# Minibinder variants against an archaeal OB domain-containing protein

Target, an OB domain-containing protein from Archaea: MEEYTPQNSTGMNNKQQSSNRWSWYRRNGKTQVKDLVVDSPVNGLELFVVRRYPRRQIVSESYTGPIAAAAGRDETGIVGLVLWGEDVDKISPGDVIRVQNGWCRSRNGQLVVSSGRYGRLLLIEA

Starting minibinder: DEENESDDDRALRIWLESVAEGIARERGIPDVEEVKALGFVGLARALENSSRSQRLWRRHRRRRQ

Backbone model:
Amino acid sequence: MEEYTPQNSTGMNNKQQSSNRWSWYRRNGKTQVKDLVVDSPVNGLELFVVRRYPRRQIVSESYTGPIAAAAGRDETGIVGLVLWGEDVDKISPGDVIRVQNGWCRSRNGQLVVSSGRYGRLLLIEA
Amino acid sequence: DEENESDDDRALRIWLESVAEGIARERGIPDVEEVKALGFVGLARALENSSRSQRLWRRHRRRRQ
């Protein structure tokens, strides 16, 4: 995947934004933790990973592999996070990830986000 | 019915168990069920209260400014 450069905010003046359109969209279309809605799809959420807990194993008809609880945050709050499969090995505290086509659920009042079966967690800063 | 639990529902149960065990150990709470009984505010605070995580977060913010 081509690495997304942290945005250059130069030129964000209400002007023609052809060269900045992709950067503008990401900044203005970016989902924040405060915007999460339970039982809704999650796209464009960037999280800084603050904690990761020891891995566990799932064995089921639809999934056999590792899983790990974690927590991530942004400027607006903290959210639970579930890592699946190879993400358990790739993602560590201090990393920045982006959720692509994930889900948001609630457990004991805490929002929890994951890629699930259909989404991805993209490692954007290690 | 946990034996027919979806993978996502199972993940949420495991998430709570893992987090509660970790928080209980970190805070010296002998009964993990007390941690599981925390409401939204209590769990969020427990997740935030690692000084290492706060230092990592502050350093991250400085680099992005």

All structures and binding changes here were computed, not measured, and reflect how a structure prediction model rated each variant's interface.

## Helices 3 and 4 against the target's strands

Step 1 made the edit L47I in helix 3 of the starting design, where the binder's Leu47 lay against target Ala71 and Gln110. Predicted binding was essentially unchanged, so the starting design remained the current lead. Ile47 kept the contact with target Ala71 and exchanged Gln110 for Ile78, suggesting that either aliphatic shape suited this patch.

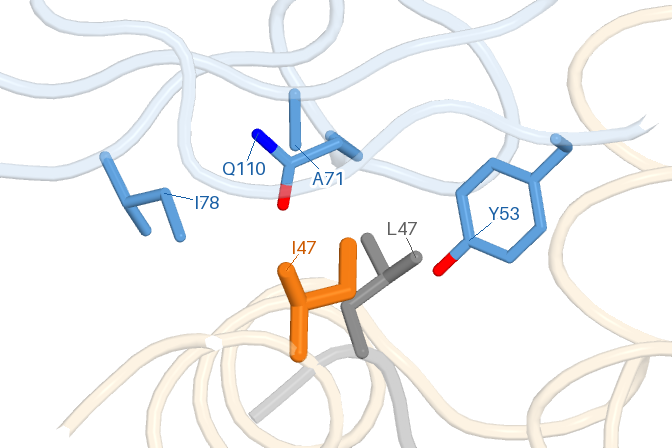
L47I, with the old side chain in gray, the new one in orange and target Tyr53, Ala71, Ile78 and Gln110 in blue. Here and below, any dashes link polar atoms that lie close in one sampled model; the text follows the consensus of the predictions, so the two can differ.

Step 2, H60F, replaced a helix 4 histidine that rested on target Phe48. The modelled interface held steady, and the edit was not kept. Phe60 touched target Val96 as well as Phe48, but the more hydrophobic ring apparently offered little beyond what histidine already supplied.

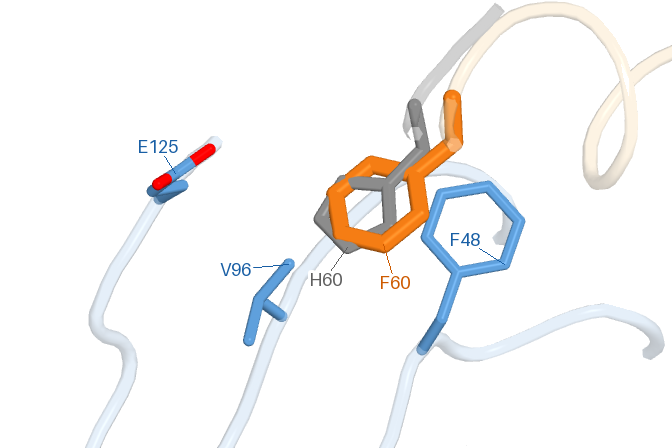
H60F beside target Phe48, Val96 and Glu125.

## The middle of helix 1

Step 3 combined W15L and S18W. The binder's Trp15 had contacted target Ala69, Gly80, Val82, Gln110 and Val112 and hydrogen-bonded to the backbone of Ala70 and Leu81, while its Ser18 only grazed target Tyr53, Arg56 and Ala69. Predicted affinity decreased sharply, and both edits were dropped.

In a shifted pose, Leu15 lay on target Ile67, Ala68, Ala69 and Val82, and Trp18 met target Arg56. Leucine cannot reproduce the indole's broad surface or hydrogen bonding, although the added bulk at position 18 may also have displaced the helix.

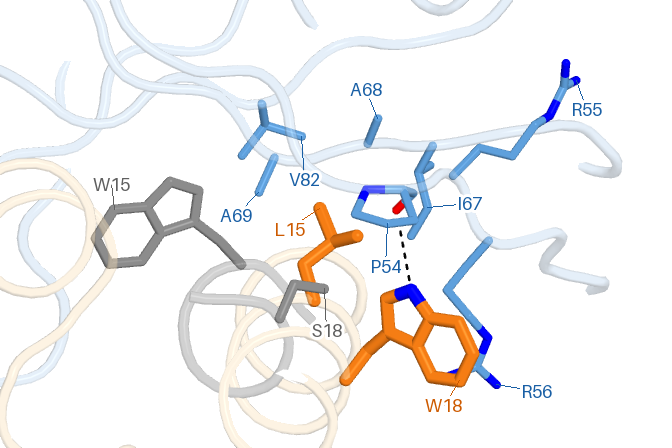
W15L and S18W among target residues including Arg56, Ile67, Ala69 and Val82.

Step 4 paired A11M with W15Y, changing both that tryptophan and a binder alanine that sat against target Val82 and Trp84. The modelled interface deteriorated, and the pair was discarded. The binder moved, with Met11 on target Ile58 and Tyr15 hydrogen-bonded to the backbone of target Pro54 and Ala69. Tyrosine's differently placed donor may have favored another position, but its effect could not be separated from the methionine's.

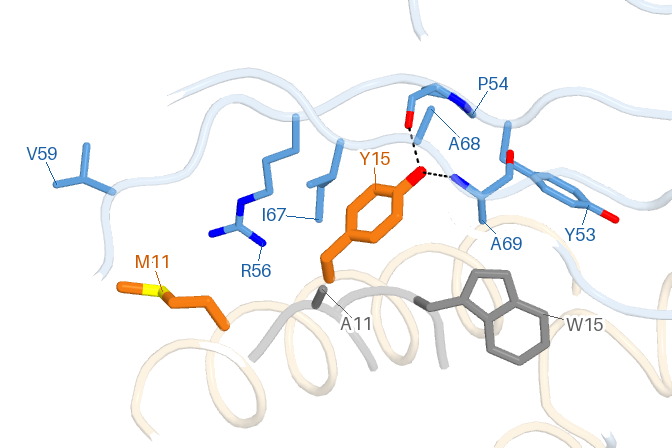
W15Y and A11M, with the old binder laid onto the new pose, near target Pro54, Arg56, Ile67 and Ala69.

Step 5 introduced L16F, at a binder leucine that touched target Arg107 and Asn108. Predicted binding was greatly improved, and this variant became the current lead.

Phe16 itself had no consistent contact with the target, so its own contacts did not explain the gain. Elsewhere, binder Asp8 and Asp9 formed salt bridges to target Arg105 and Arg107, respectively, and binder Phe40 reached Arg107, while binder Leu12 and Trp15 gave up some contacts. The ring may have acted indirectly, by adjusting how the helices sat together.

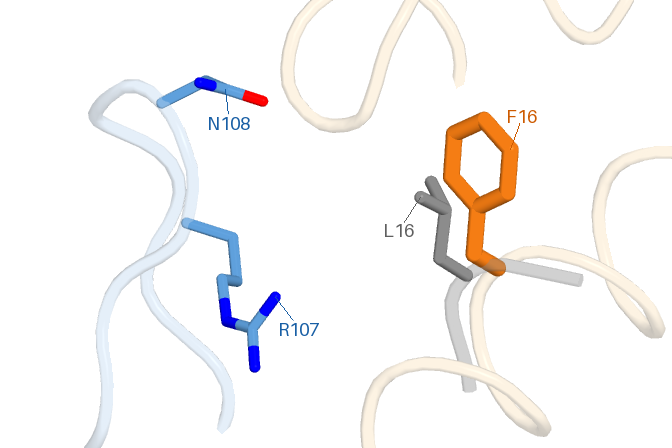
L16F with target Arg107 and Asn108.

## Helix 3 at the Asn108 loop, and the neighboring helix 1

Step 6 placed V41P in helix 3, where the binder's valine leaned on target Gly109 and Gln110. The edit was predicted to diminish binding and was left out. Pro41 touched target Asn108 and Gln110, and the salt bridge from binder Asp8 to target Arg105 disappeared. Proline restricts the backbone and lacks an amide hydrogen, which may have altered the approach to this loop.

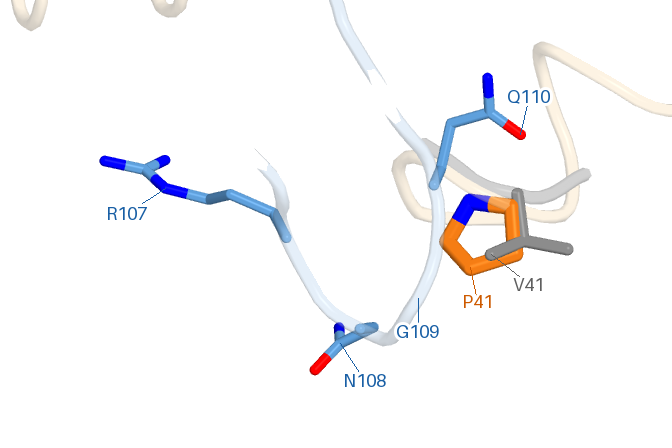
V41P next to target Arg107, Asn108, Gly109 and Gln110.

Step 7 tested S18Y; in the current lead, Ser18 hydrogen-bonded to target Arg56. Predicted affinity decreased steeply, so serine stayed. The model could not place this variant reliably, leaving no new contacts to interpret. Together with the earlier tryptophan variant, it suggested that this part of helix 1 had little room for a large ring.

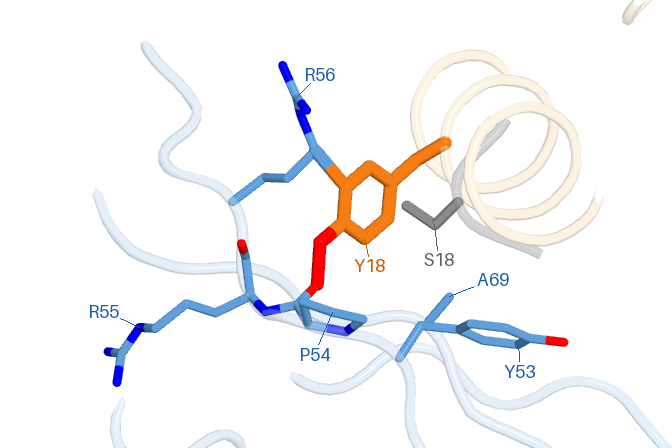
S18Y with nearby target residues, including Tyr53, Arg56 and Ala69.

In step 8, F40Y added a hydroxyl to the binder ring that lay against target Arg107 and Gln110. Predicted binding was about the same, and phenylalanine was retained. Tyr40 had the same partners, so the shared aromatic ring probably did the work.

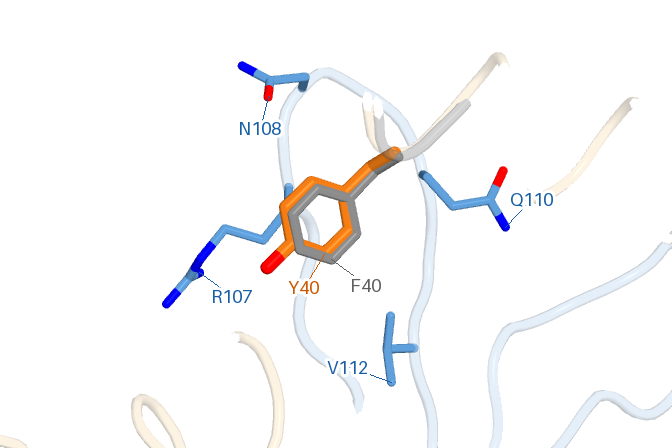
F40Y beside target Arg107, Asn108, Gln110 and Val112.

Step 9 joined F40Y to D9E, which lengthened the binder aspartate that formed a salt bridge with target Arg107. The modelled interface neither improved nor deteriorated appreciably, and neither edit was adopted. Glu9 only brushed that arginine, Tyr40 kept the ring's contacts, and binder Arg64 gained a salt bridge to target Glu125. The bridge from position 9 was perhaps dispensable, or its loss was offset.

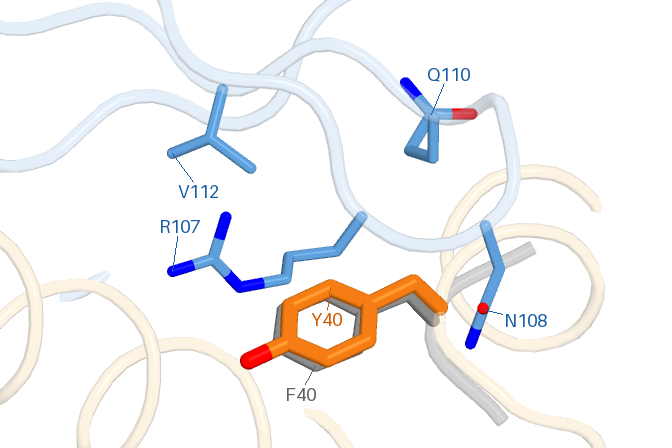
F40Y in the variant also carrying D9E, with target Arg107, Asn108, Gln110 and Val112.

## Positions 12 and 15, with contacts from helices 3 and 4

Step 10 made W15I alone. The current lead's Trp15 covered target Ala69, Gly80 and Val82 and hydrogen-bonded to the backbone of Ala70. Predicted binding was severely reduced, and the edit was rejected. No dependable pose emerged. This isolated edit showed the tryptophan's importance, probably because a large, flat indole could both lie over small target side chains and donate a hydrogen bond to the strand beneath.

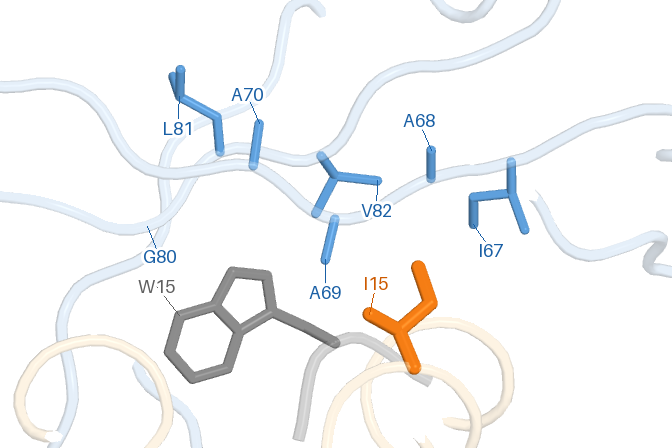
W15I with target residues including Ala69, Ala70, Gly80 and Val82.

Step 11 brought together L12G and S53W. Binder Leu12 had lain against target Arg105, Arg107 and Val112, and binder Ser53, in helix 4, against target Val50. The modelled interface deteriorated badly, and the current lead stood.

Gly12 scarcely reached target Arg107, while Trp53 contacted target Phe48, Arg73, Asp74 and Glu75. Binder Phe40 and Val41 lost contacts around the target's Asn108 loop. Glycine removes a side chain and tends to destabilize helices, while tryptophan may have crowded helix 4; either could have been responsible.

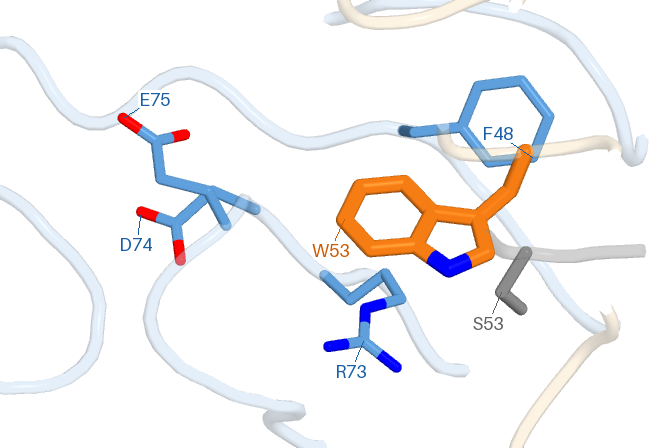
S53W, with the old binder laid onto the new pose, near target Phe48, Arg73, Asp74 and Glu75.

Step 12 combined L12D, at the same leucine, with L47I; the current lead's Leu47 touched target Arg51 and Tyr53. Predicted affinity increased, and both edits joined L16F in the current lead.

Asp12 formed salt bridges with target Arg105 and Arg107, and Ile47 added target Ala71 to the leucine's partners. A carboxylate plausibly offered one way to engage the arginines, and isoleucine may have fitted its patch more closely. L47I alone had been neutral, but that was before L16F, so neither edit could take sole credit.

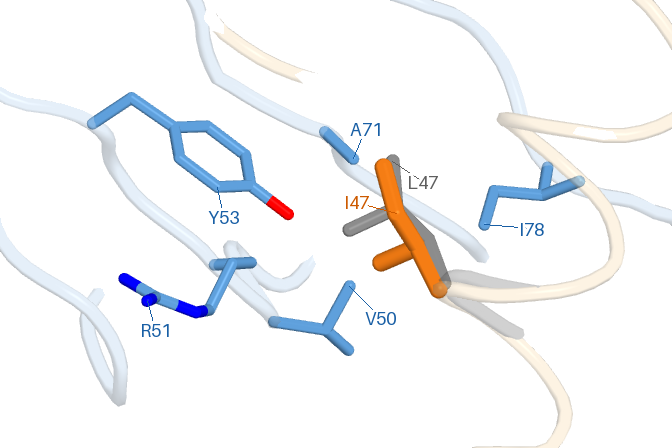
L47I among target Val50, Arg51, Tyr53, Ala71 and Ile78.

Step 13 applied F40Y to this current lead, whose Phe40 still rested on target Arg107 and Gln110. Predicted binding was effectively unchanged, and the edit was not carried forward. Tyr40 preserved both contacts, and its hydroxyl again appeared to find no useful partner.

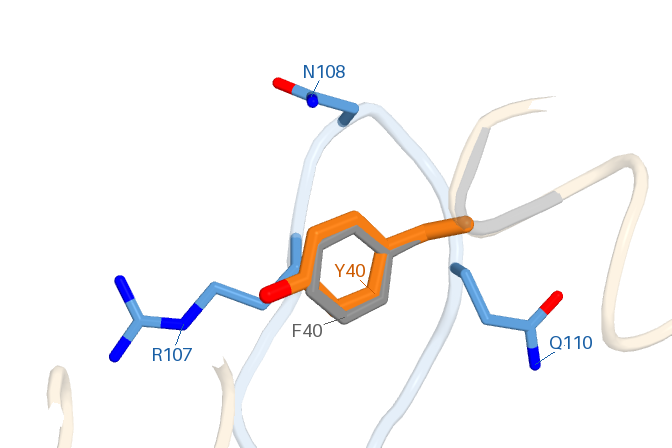
F40Y with target Arg107, Asn108 and Gln110.

Step 14 made D12M and S51P. Binder Asp12 had bridged target Arg105 and Arg107, whereas binder Ser51 had no lasting target contact. Predicted affinity stayed about level, leaving the current lead in place. Met12 spread across target Trp103, Arg105, Arg107 and Val112, and Pro51 made no regular contact. Nonpolar packing seemed able to stand in for the salt bridges, although an indirect contribution from proline was possible.

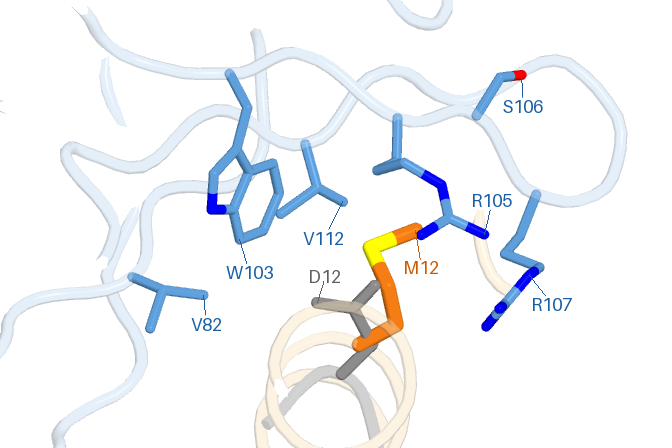
D12M near target residues including Trp103, Arg105, Arg107 and Val112.

Step 15 introduced W15H and V41H. Binder Trp15 had contacted target Ala69, Gly80 and the Ala70 backbone, and binder Val41 had met target Gly109 and Gln110. The pair was predicted to diminish binding greatly and was dropped.

His15 occupied the tryptophan's site and hydrogen-bonded to the backbone of target Ala70 and Leu81, but His41 had no stable partner. Binder Asp8, Asp9 and Asp12 lost or exchanged salt bridges, and binder Arg13 approached the similarly charged target Arg107. Hydrogen bonding at position 15 apparently could not make up for the smaller ring, the lost loop contact, or both.

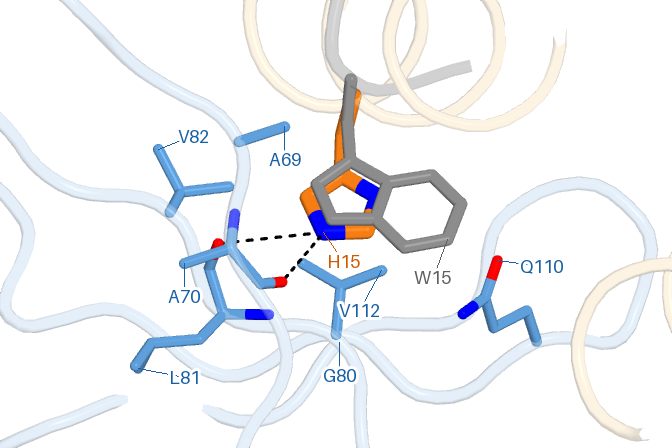
W15H among target residues including Ala69, Ala70, Leu81 and Val82.

## The Arg51 strand and the flanks of helix 1

Step 16 coupled F40Y, at the ring touching target Arg107 and Gln110, with E26R, which reversed the charge of a binder glutamate paired with target Arg51. The modelled interface rated much the same, and neither edit was kept. Tyr40 held its usual contacts, while Arg26 put a positive charge near target Arg51. The original salt bridge probably contributed little, as is common for solvent-exposed pairs.

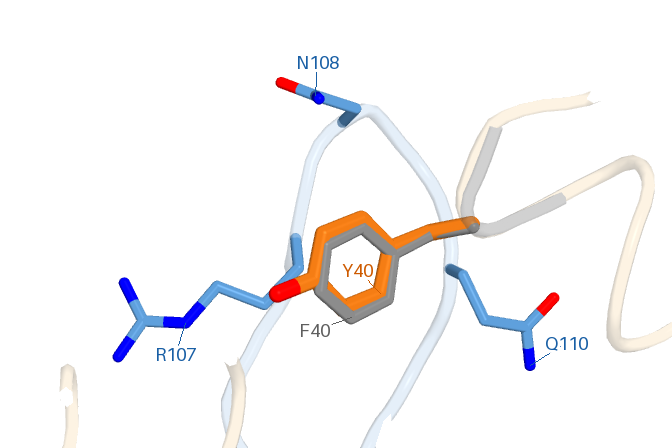
F40Y in the variant also carrying E26R, beside target Arg107, Asn108 and Gln110.

Step 17, A11Y, enlarged a binder alanine that touched target Trp84. Predicted binding showed no clear change, so alanine remained. Tyr11 reached target Ile58, Ile67 and Trp84 and hydrogen-bonded to Ser60 and Ser62, while binder Arg10 lost its contact with Ile58. That loss, or the cost of stripping water from polar groups, may have cancelled the additions.

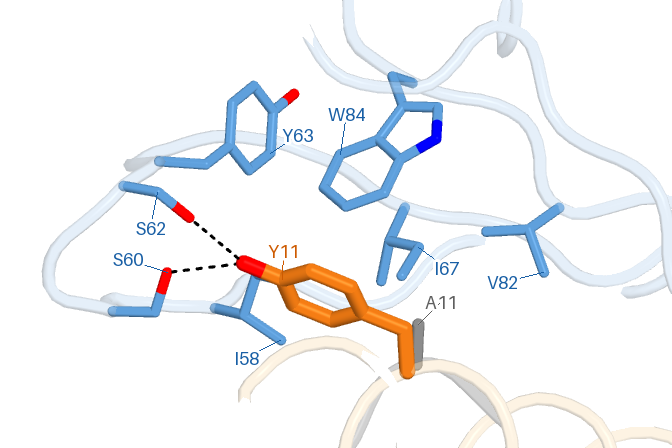
A11Y with target residues including Ile58, Ser60, Ser62, Ile67 and Trp84.

Step 18 tried S53L, at the binder serine next to target Val50. Predicted affinity decreased, and the edit was set aside. Leu53 contacted target Val50 and Arg51, but binder Ile47 lost its hold on that arginine. As with the earlier tryptophan, a larger residue here may have disturbed the seating of helix 3.

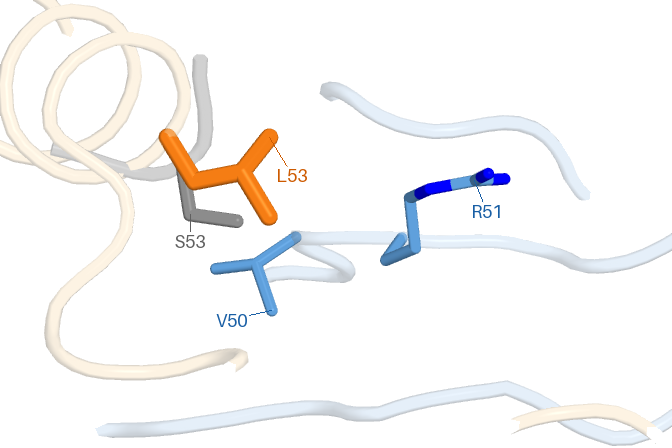
S53L beside target Val50 and Arg51.

Step 19 combined D12G and I47K. Binder Asp12 had paired with target Arg105 and Arg107, and binder Ile47 had nestled against target Arg51, Tyr53 and Ala71. Predicted binding was strongly reduced, and both edits were rejected.

The pose shifted, Gly12 hardly touched target Arg107, and Lys47 made no persistent contact. Removing the side chain at position 12 and putting a positive charge near target Arg51 were both plausible causes.

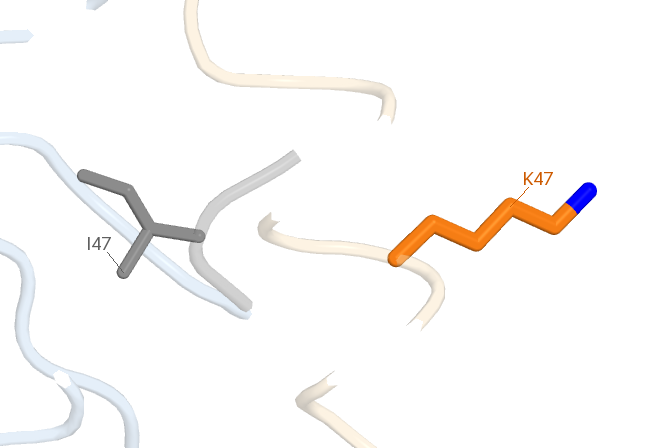
I47K, with the old binder laid onto the new pose and no target residue close enough to draw.

## The whole interface

The best design came from step 12 and carried L12D, L16F and L47I. Its modelled interface was confidently placed and greatly improved over the start.

Final sequence: DEENESDDDRADRIWFESVAEGIARERGIPDVEEVKALGFVGLARAIENSSRSQRLWRRHRRRRQ

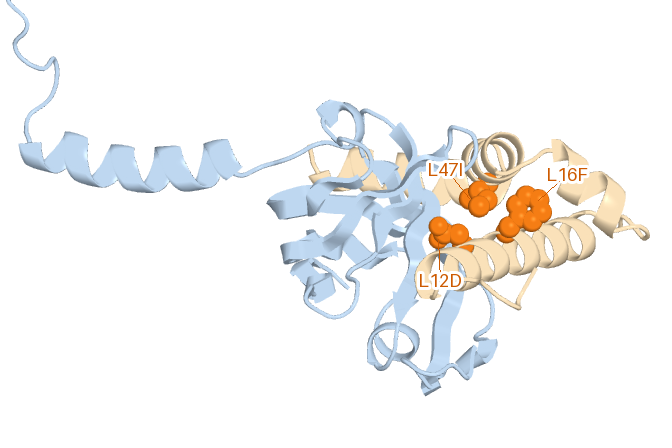
The final complex, with the target in pale blue, the binder in pale orange and side chains that differ from the start as orange spheres.

The predictions favored tryptophan at binder position 15, over target Ala69 and Gly80 and bonded to the Ala70 backbone; every variant replacing it fared worse. They also favored phenylalanine at 16, apparently for an indirect role. Position 12 suited a side chain able to engage target Arg105 and Arg107, through aspartate's charge or through packing such as methionine's.

In helix 3, the favored pattern was an aromatic ring at 40, valine at 41 and an aliphatic residue at 47. Helix 4 kept a small serine at 53, with Leu56, Trp57 and His60 around target Phe48, although positions 56 and 57 were never varied. Extra contacts at 11 or 60 brought no predicted gain, and the charge at 26 seemed unimportant.

The predictions argued against bulk at binder positions 18 and 53 and against proline at 41. Glycine at 12, histidine at 41 and lysine at 47 also looked unfavorable, though each was seen only alongside another edit.